Scientist: The target is a DUF1798 domain-containing protein from Bacillaceae, possibly just one domain of it, and the binder is a nanobody.

Target: MKDYKELLQLTQKLLSYVDTLSLKYIQVRETGESGDFFGEVKPFADEVKEVNDEWKKQAYEWIKDVGPKNLYHQQIDSASEHIETISVQAFFPNTSRSRFNDVVASAKFILTSIIHEIEGESLK

Starting nanobody: QVQLVESGGGLVQAGASLRLSCAASGSISYSLFAFMGWYRQAPGKQRELVAAIFLKVNVTNYADSVKGRFTISRDRAKNMVYLQMNSLKPEDTAVYYCNFQDYTGDEEYDSWGQGTQVTVSS

A model of the two together, with the target as the first chain:
């Protein structure tokens, strides 16, 4: 029986990346200085993408295998795209604060919903 | 392969405005690290970034020397990128090159236009 431990770990790691990007955005807004593309932005966004792509693959398999209530692969698509977007936008001070915060909240809602479902699965 | 054609350069007086246009054709990628923008090169100087726009995430970046005076924008439907240059100074005199860059894949590539001359007289 699959326990989805790796999916849980990937989901928690993405949540950690979203928190890191939120802190970076605050710094960038405070200083007004954009991130260095080759030294900072691309390396971090590439790191996030590697985890995000594997998470997306395993989340799709989880939905197929388990059929969780109120979680659909359109929400996986949306969260994955939001995470990719903020992985760059966080480094630029002209990114809209309200839009950035909305995208972060939306991504975190899906990630935390998946964590809750996986942890609830283990109690059943 | 991306092909780029600039237009809109010319000779103007200090304080005037110009709008540069760049038409892009060919295989344009809207990947995460694809951007279009403008570089300039004055005689005897190195080519320098003026302004760029990330094509997927629509983020802009400007050289400090042009912030507040120049605005990059685009028309995605027409594959056009524009540079509105206001409050022009003699220091802005250069050949302006349109550029496409994509660093998303393992191989980096870029494409350059032929350039358009901007001359600002005092």
């Amino acid at each position: 029986m699959k326990d989805y431990k790796e999916l849980l770990q990937l989901t928690q790691k993405l949540l950690s990346y979203v928190d890191t990007l939120s802190l970076k955005y605050i710094q960038v807004r405070e200083t007004g200085e954009s991130g260095d593309f080759f030294g900072e932005v691309k390396p971090f966004a590439d790191e996030v993408k590697e985890v995000n792509d594997e998470w997306k693959k395993q989340a799709y398999e989880w939905i197929k295998d388990v059929g969780p209530k109120n979680l659909y692969h359109q929400q996986i698509d949306s969260a994955s795209e939001h995470i990719e977007t903020i992985s760059v936008q966080a480094f630029f001070p002209n990114t809209s604060r309200s839009r950035f915060n909305d995208v972060v909240a939306s991504a975190k809602f899906i990630l935390t919903s998946i964590i809750h479902e996986i942890e609830g699965e283990s109690l059943k | 392969q991306v092909q780029l054609v600039e237009s809109g350069g010319g000779l103007v007086q200090a304080g005037a405005s110009l709008r540069l246009s760049c038409a892009a054709s060919g295989s344009i990628s809207y990947s995460l690290f694809a951007f279009m923008g403008w570089y300039r090169q004055a005689p005897g100087k190195q080519r320098e970034l003026v302004a760029a726009i990330f094509l997927k995430v629509n983020v802009t970046n400007y050289a400090d020397s042009v912030k507040g005076r120049f605005t990059i924008s685009r028309d995605r439907a027409k594959n056009m990128v524009y540079l509105q240059m206001n409050s022009l100074k003699p220091e802005d005199t250069a050949v302006y090159y349109c550029n496409f860059q994509d660093y998303t894949g393992d191989e980096e590539y870029d494409s350059w236009g032929q350039g358009t001359q901007v001359t600002v007289s005092s």

What is the site like?

Colleague: It is mostly helical. Target Phe37, Phe38, Val41, Ala45, Val88 and the loop residue Phe92 offer hydrophobic surface, alongside polar and charged residues such as Lys42, Asp46, Lys49, Glu50, Glu81 and Glu84. Numbering is sequential along each chain, without an antibody scheme. All structures and binding effects here are model predictions, not laboratory measurements.

Scientist: With the starting design as our template, what does changing Phe33 to Arg in CDR1 do?

Colleague: It is predicted to weaken binding sharply. Phe33 rests against target Phe37, Lys42 and Ala45, whereas with arginine the nanobody has no reliable placement. A positive charge may sit poorly beside Lys42.

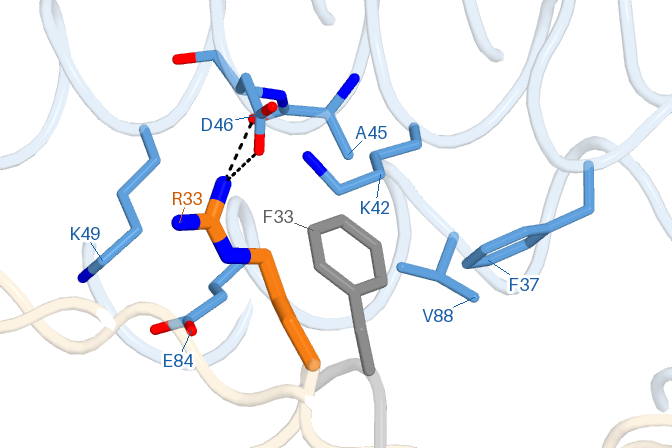
Phe33 to Arg near target Phe37, Lys42 and Ala45, with the old side chain gray, the new one orange and target residues blue. Throughout, dashed lines are the polar contacts of just the one model drawn; the discussion ignores those that don't recur across predictions.

Scientist: And Phe33 to Glu, with Val59 to His in CDR2?

Colleague: Predicted binding again weakens greatly. The candidate gives up both the ring and the valine that touches target Gln89 and Phe92, and its docking becomes uncertain. Either polar replacement could be responsible.

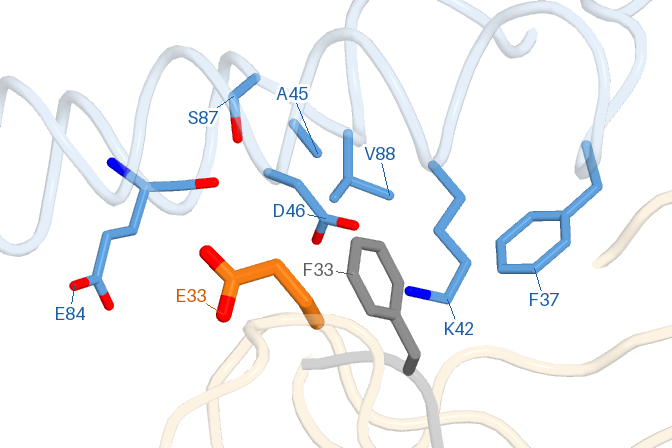
Phe33 to Glu near target Phe37, Lys42 and Ala45.

Scientist: What about Leu32 to Arg, in CDR1?

Colleague: That is predicted to weaken binding. Leu32 lies against target Glu84 and Val88. Arginine might seem a partner for the glutamate, but no dependable arrangement emerges, perhaps because Val88 needs a hydrophobic neighbor.

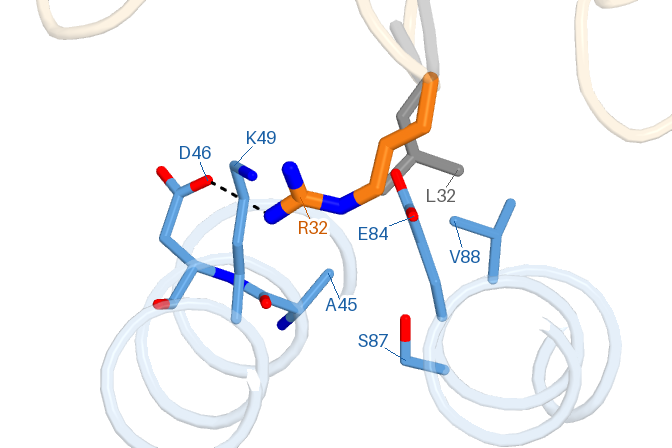
Leu32 to Arg near target Glu84 and Val88.

Scientist: Suppose we change Phe33 to Ser?

Colleague: Binding is predicted to weaken a great deal, with no convincing fit. Serine cannot cover target Phe37 and Ala45 as the ring does, so this template seems to rely on Phe33 as an anchor.

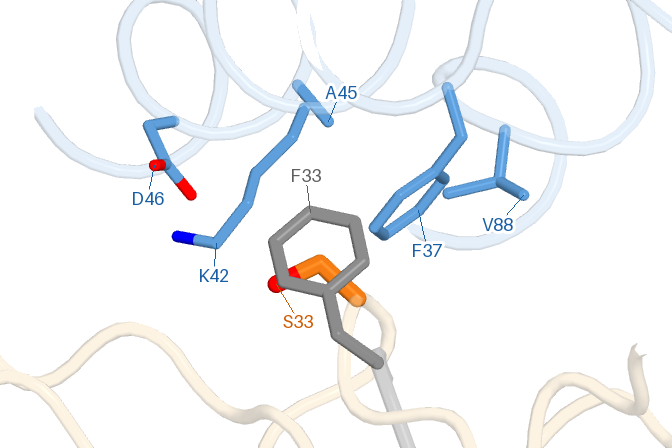
Phe33 to Ser near target Phe37, Lys42 and Ala45.

Scientist: How about Leu32 to Ile and Phe35 to Ile in CDR1, with Lys56 to Arg and Val59 to Ile in CDR2?

Colleague: Together they are predicted to strengthen binding, and this becomes the template. Lys56 forms a salt bridge with target Glu84, while arginine's broader charged group reaches Glu81 too. Ile32 and Ile59 keep their predecessors' partners, and position 35 has no stable contact either way. Binder Gly105 gains a backbone hydrogen bond to target Lys42, though binder Thr60 loses a hydrogen bond to target Asn94. No single change can take the credit.

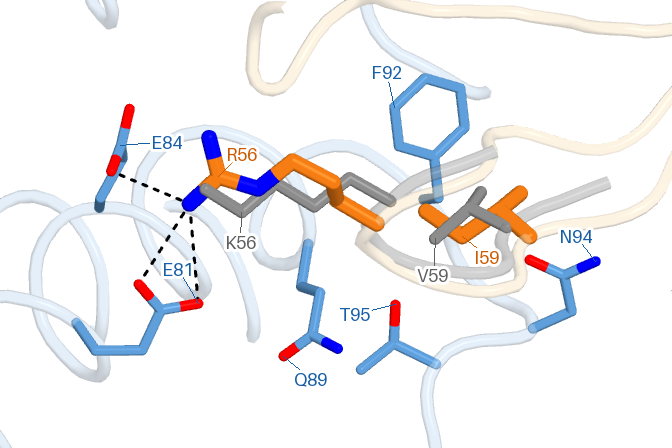
Val59 to Ile and Lys56 to Arg near target Glu81, Glu84, Gln89 and Phe92.

Scientist: What happens with Ile59 to Met?

Colleague: The prediction is much weaker binding. Isoleucine nestles against target Gln89 and Phe92, but the methionine candidate cannot be placed with confidence. Both are hydrophobic, so a compact, branched shape probably matters.

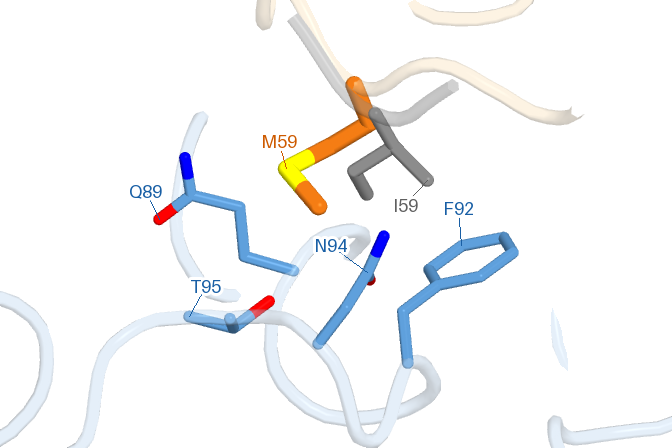
Ile59 to Met near target Gln89 and Phe92.

Scientist: And Thr104 to Ile, in CDR3?

Colleague: This change is predicted to strengthen binding and joins the template. Neither residue touches the target consistently, so the contacts don't explain the gain.

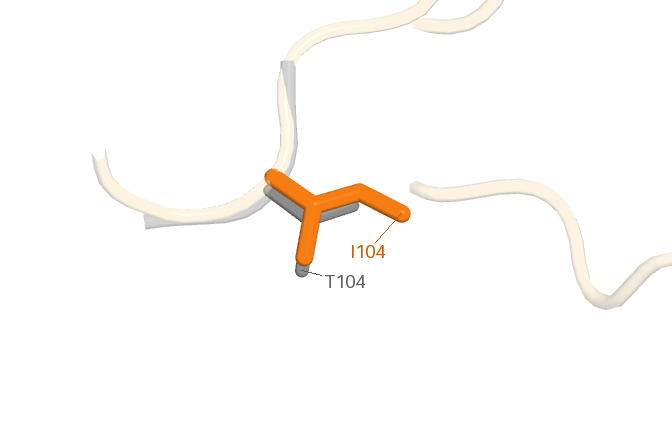
Thr104 to Ile, with no target residue close enough to show.

Scientist: What of its neighbors, Tyr103 to Asp with Gly105 to Ser?

Colleague: The pair is predicted to weaken binding severely, leaving the docking unresolved. Tyr103 covers target Phe37, Phe38 and Lys42, which a small acid could hardly do. Serine might also disturb the backbone shape that lets Gly105 bond to Lys42. The effects can't be separated.

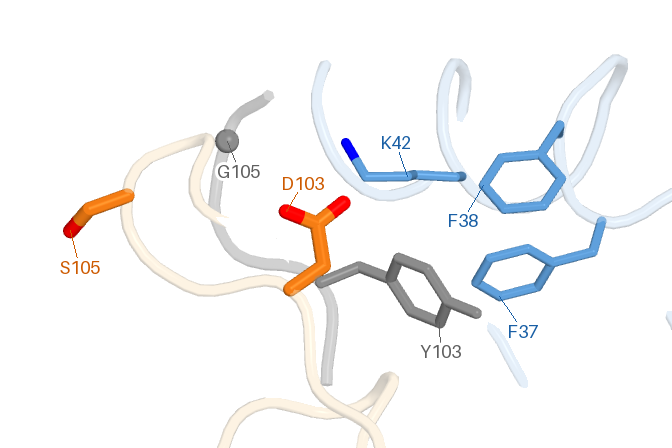
Tyr103 to Asp and Gly105 to Ser, overlaid on the template's pose near target Phe37, Phe38 and Lys42.

Scientist: Further along CDR3, Asp110 to Glu?

Colleague: Predicted binding is essentially unchanged, so the template keeps aspartate. The charge is the same, and neither side chain has a lasting target contact.

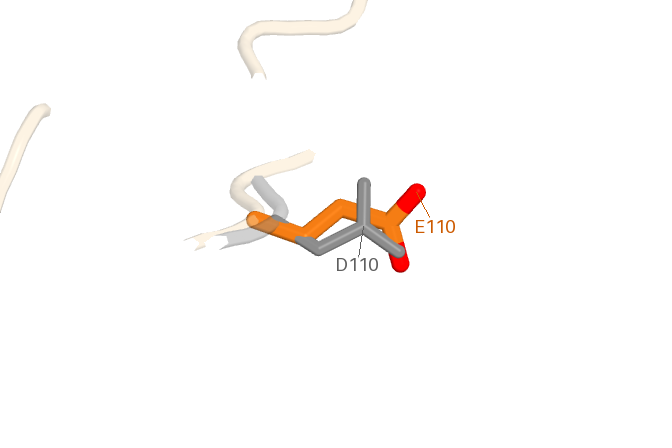
Asp110 to Glu, with no target residue close enough to show.

Scientist: What does Phe33 to Ser do on the current template?

Colleague: Here it is predicted to strengthen binding, and it is carried forward. The ring touches target Phe37, Lys42, Ala45, Asp46 and Val88, whereas serine hydrogen-bonds to Lys42 and Asp46. The nanobody shifts, bringing its Ile35 onto target Phe37 and its Ser31 onto Lys49, while its Arg56 loses Glu81.

Scientist: Why does the same change go the other way?

Colleague: The intervening changes presumably allow a different seating, in which Ile35 takes over some of the ring's hydrophobic work. Which of them permits this is not established.

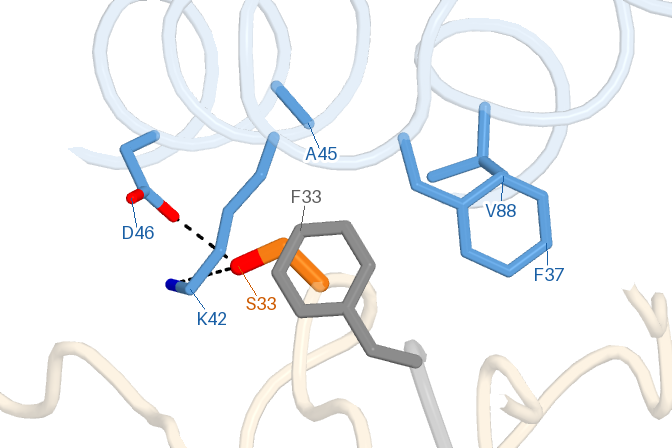
Phe33 to Ser near target Phe37, Lys42 and Asp46.

Scientist: Take Ile35 to Ser, with Ile53 to Arg, Phe54 to Trp and Val57 to Ile in CDR2. What follows?

Colleague: Binding is predicted to weaken drastically, and no trustworthy placement remains. Ile35 sits against target Phe37, Phe38 and Lys42, and Phe54 against Phe37, Val41, Val88 and Phe92. Ile53 and Val57 only graze the target. Serine may leave a gap, or tryptophan may crowd the patch, but the cause isn't isolated.

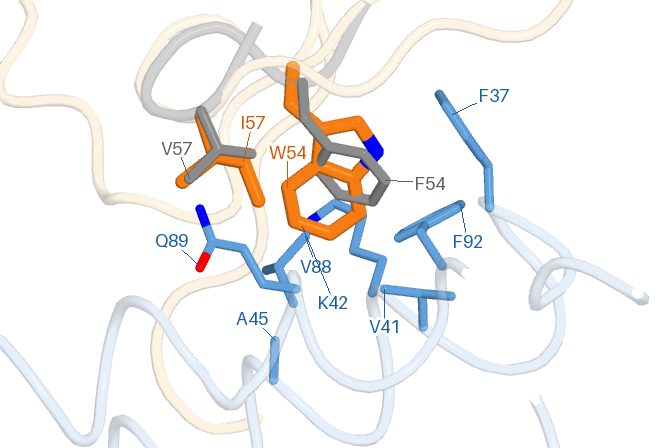
Phe54 to Trp and Val57 to Ile, overlaid on the template's pose near target Phe37, Val88 and Phe92.

Scientist: And Ala34 to Val in CDR1, with Phe54 to Tyr?

Colleague: This candidate is predicted to strengthen binding and becomes the template. Tyrosine keeps the ring on target Phe37 and Val88 but leaves Val41 and Phe92. Position 34 has no regular contact before or after. Binder Arg56 regains target Glu81, Tyr103 gains a backbone hydrogen bond to Lys49, and Ser33 meets Lys49 while losing its hydrogen bond to Lys42. The benefit may lie in this readjustment, and either change could drive it.

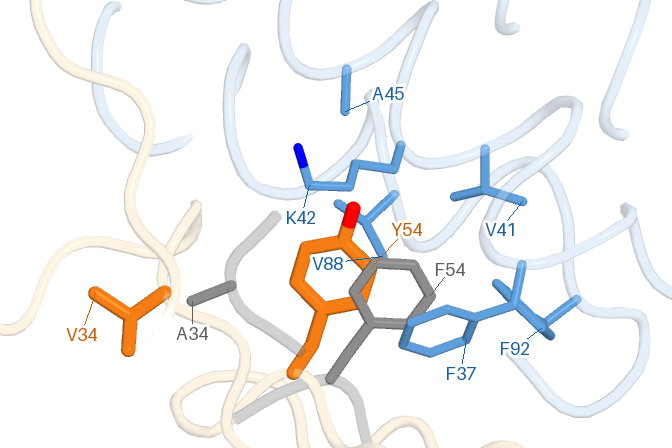
Phe54 to Tyr and Ala34 to Val near target Phe37, Val41, Val88 and Phe92.

Scientist: What about Ser31 to Val, Ala52 to Glu, Tyr54 to Phe and Tyr103 to Gly, across the three loops?

Colleague: They are predicted to weaken binding greatly, with the docking left in doubt. Ala52 adjoins target Phe37 and Phe38, an awkward place for a charge. Glycine removes the side chain of Tyr103, which now touches target Asp46 and hydrogen-bonds to Glu50. These look likelier causes than replacing the peripheral Ser31 or restoring Phe54, though none is tested alone.

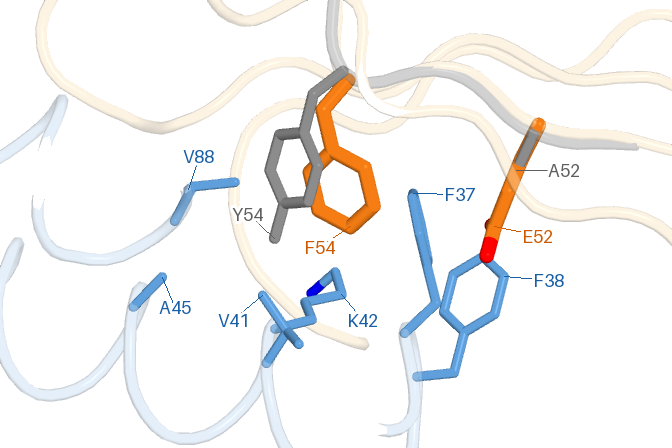
Tyr54 to Phe and Ala52 to Glu, overlaid on the template's pose near target Phe37, Phe38 and Val88.

Scientist: How does Thr60 to Asn fare, in CDR2?

Colleague: It is predicted to weaken binding substantially. Both residues merely brush target Phe37, so the direct contact explains little. Elsewhere, binder Ala52 leaves target Phe38 and Tyr103 loses its backbone bond to Lys49, while other contacts form. Threonine may help hold the loop's shape.

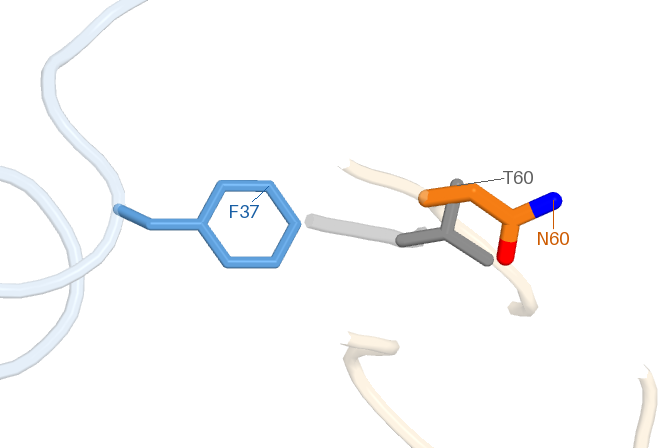
Thr60 to Asn near target Phe37.

Scientist: And Ile59 to Val?

Colleague: Predicted binding stays about level, so the template retains isoleucine. Valine keeps target Phe92 and trades Gln89 for Val88, consistent with either short, branched side chain fitting.

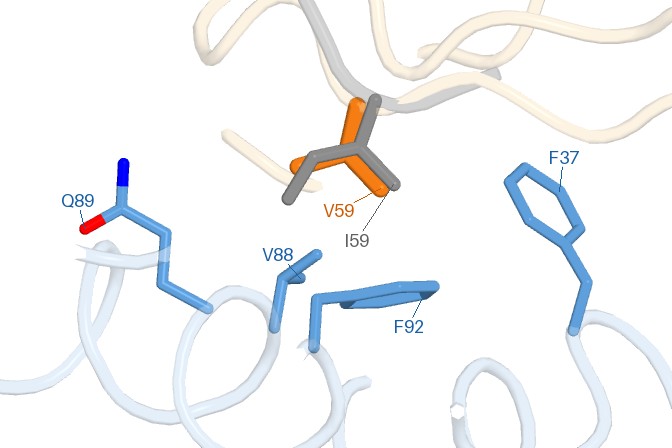
Ile59 to Val near target Val88, Gln89 and Phe92.

Scientist: Which design comes out best overall?

Colleague: The current template, with Ile32, Ser33, Val34, Ile35, Tyr54, Arg56, Ile59 and Ile104. Its interface is confidently modelled, and it is predicted to bind far more strongly than the start.

Final nanobody: QVQLVESGGGLVQAGASLRLSCAASGSISYSISVIMGWYRQAPGKQRELVAAIYLRVNITNYADSVKGRFTISRDRAKNMVYLQMNSLKPEDTAVYYCNFQDYIGDEEYDSWGQGTQVTVSS

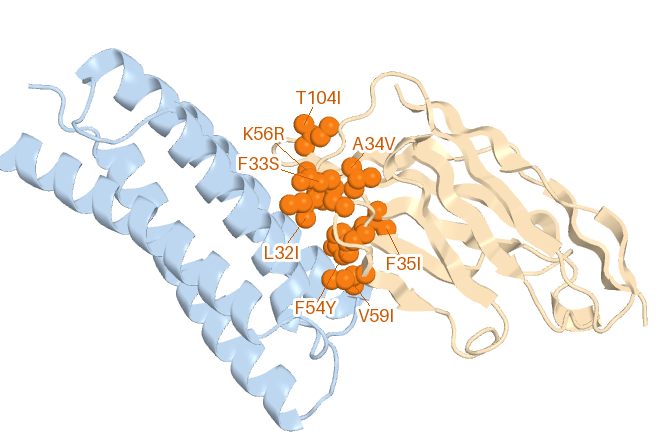
The final complex, with the target pale blue, the binder pale orange and side chains that differ from the start as orange spheres.

Scientist: So what does this target want from a binder?

Colleague: The predictions favor hydrophobic cover for target Phe37 and Phe38, supplied by binder Ile35 and Ala52, with an aromatic ring at 54 spanning Phe37 and Val88. They favor branched hydrophobic residues at 32, beside target Glu84, and at 59, against Phe92. Around that center, binder Arg56 pairs with target Glu81, and Tyr103 engages Asp46, Lys49 and Glu50.

They disfavor arginine at 32 or 33, methionine at 59 and asparagine at 60, and candidates lacking Tyr103 fare poorly, though always with other changes. Position 33 depends on context: the starting design favors a ring, but once its surroundings change, the predictions prefer serine.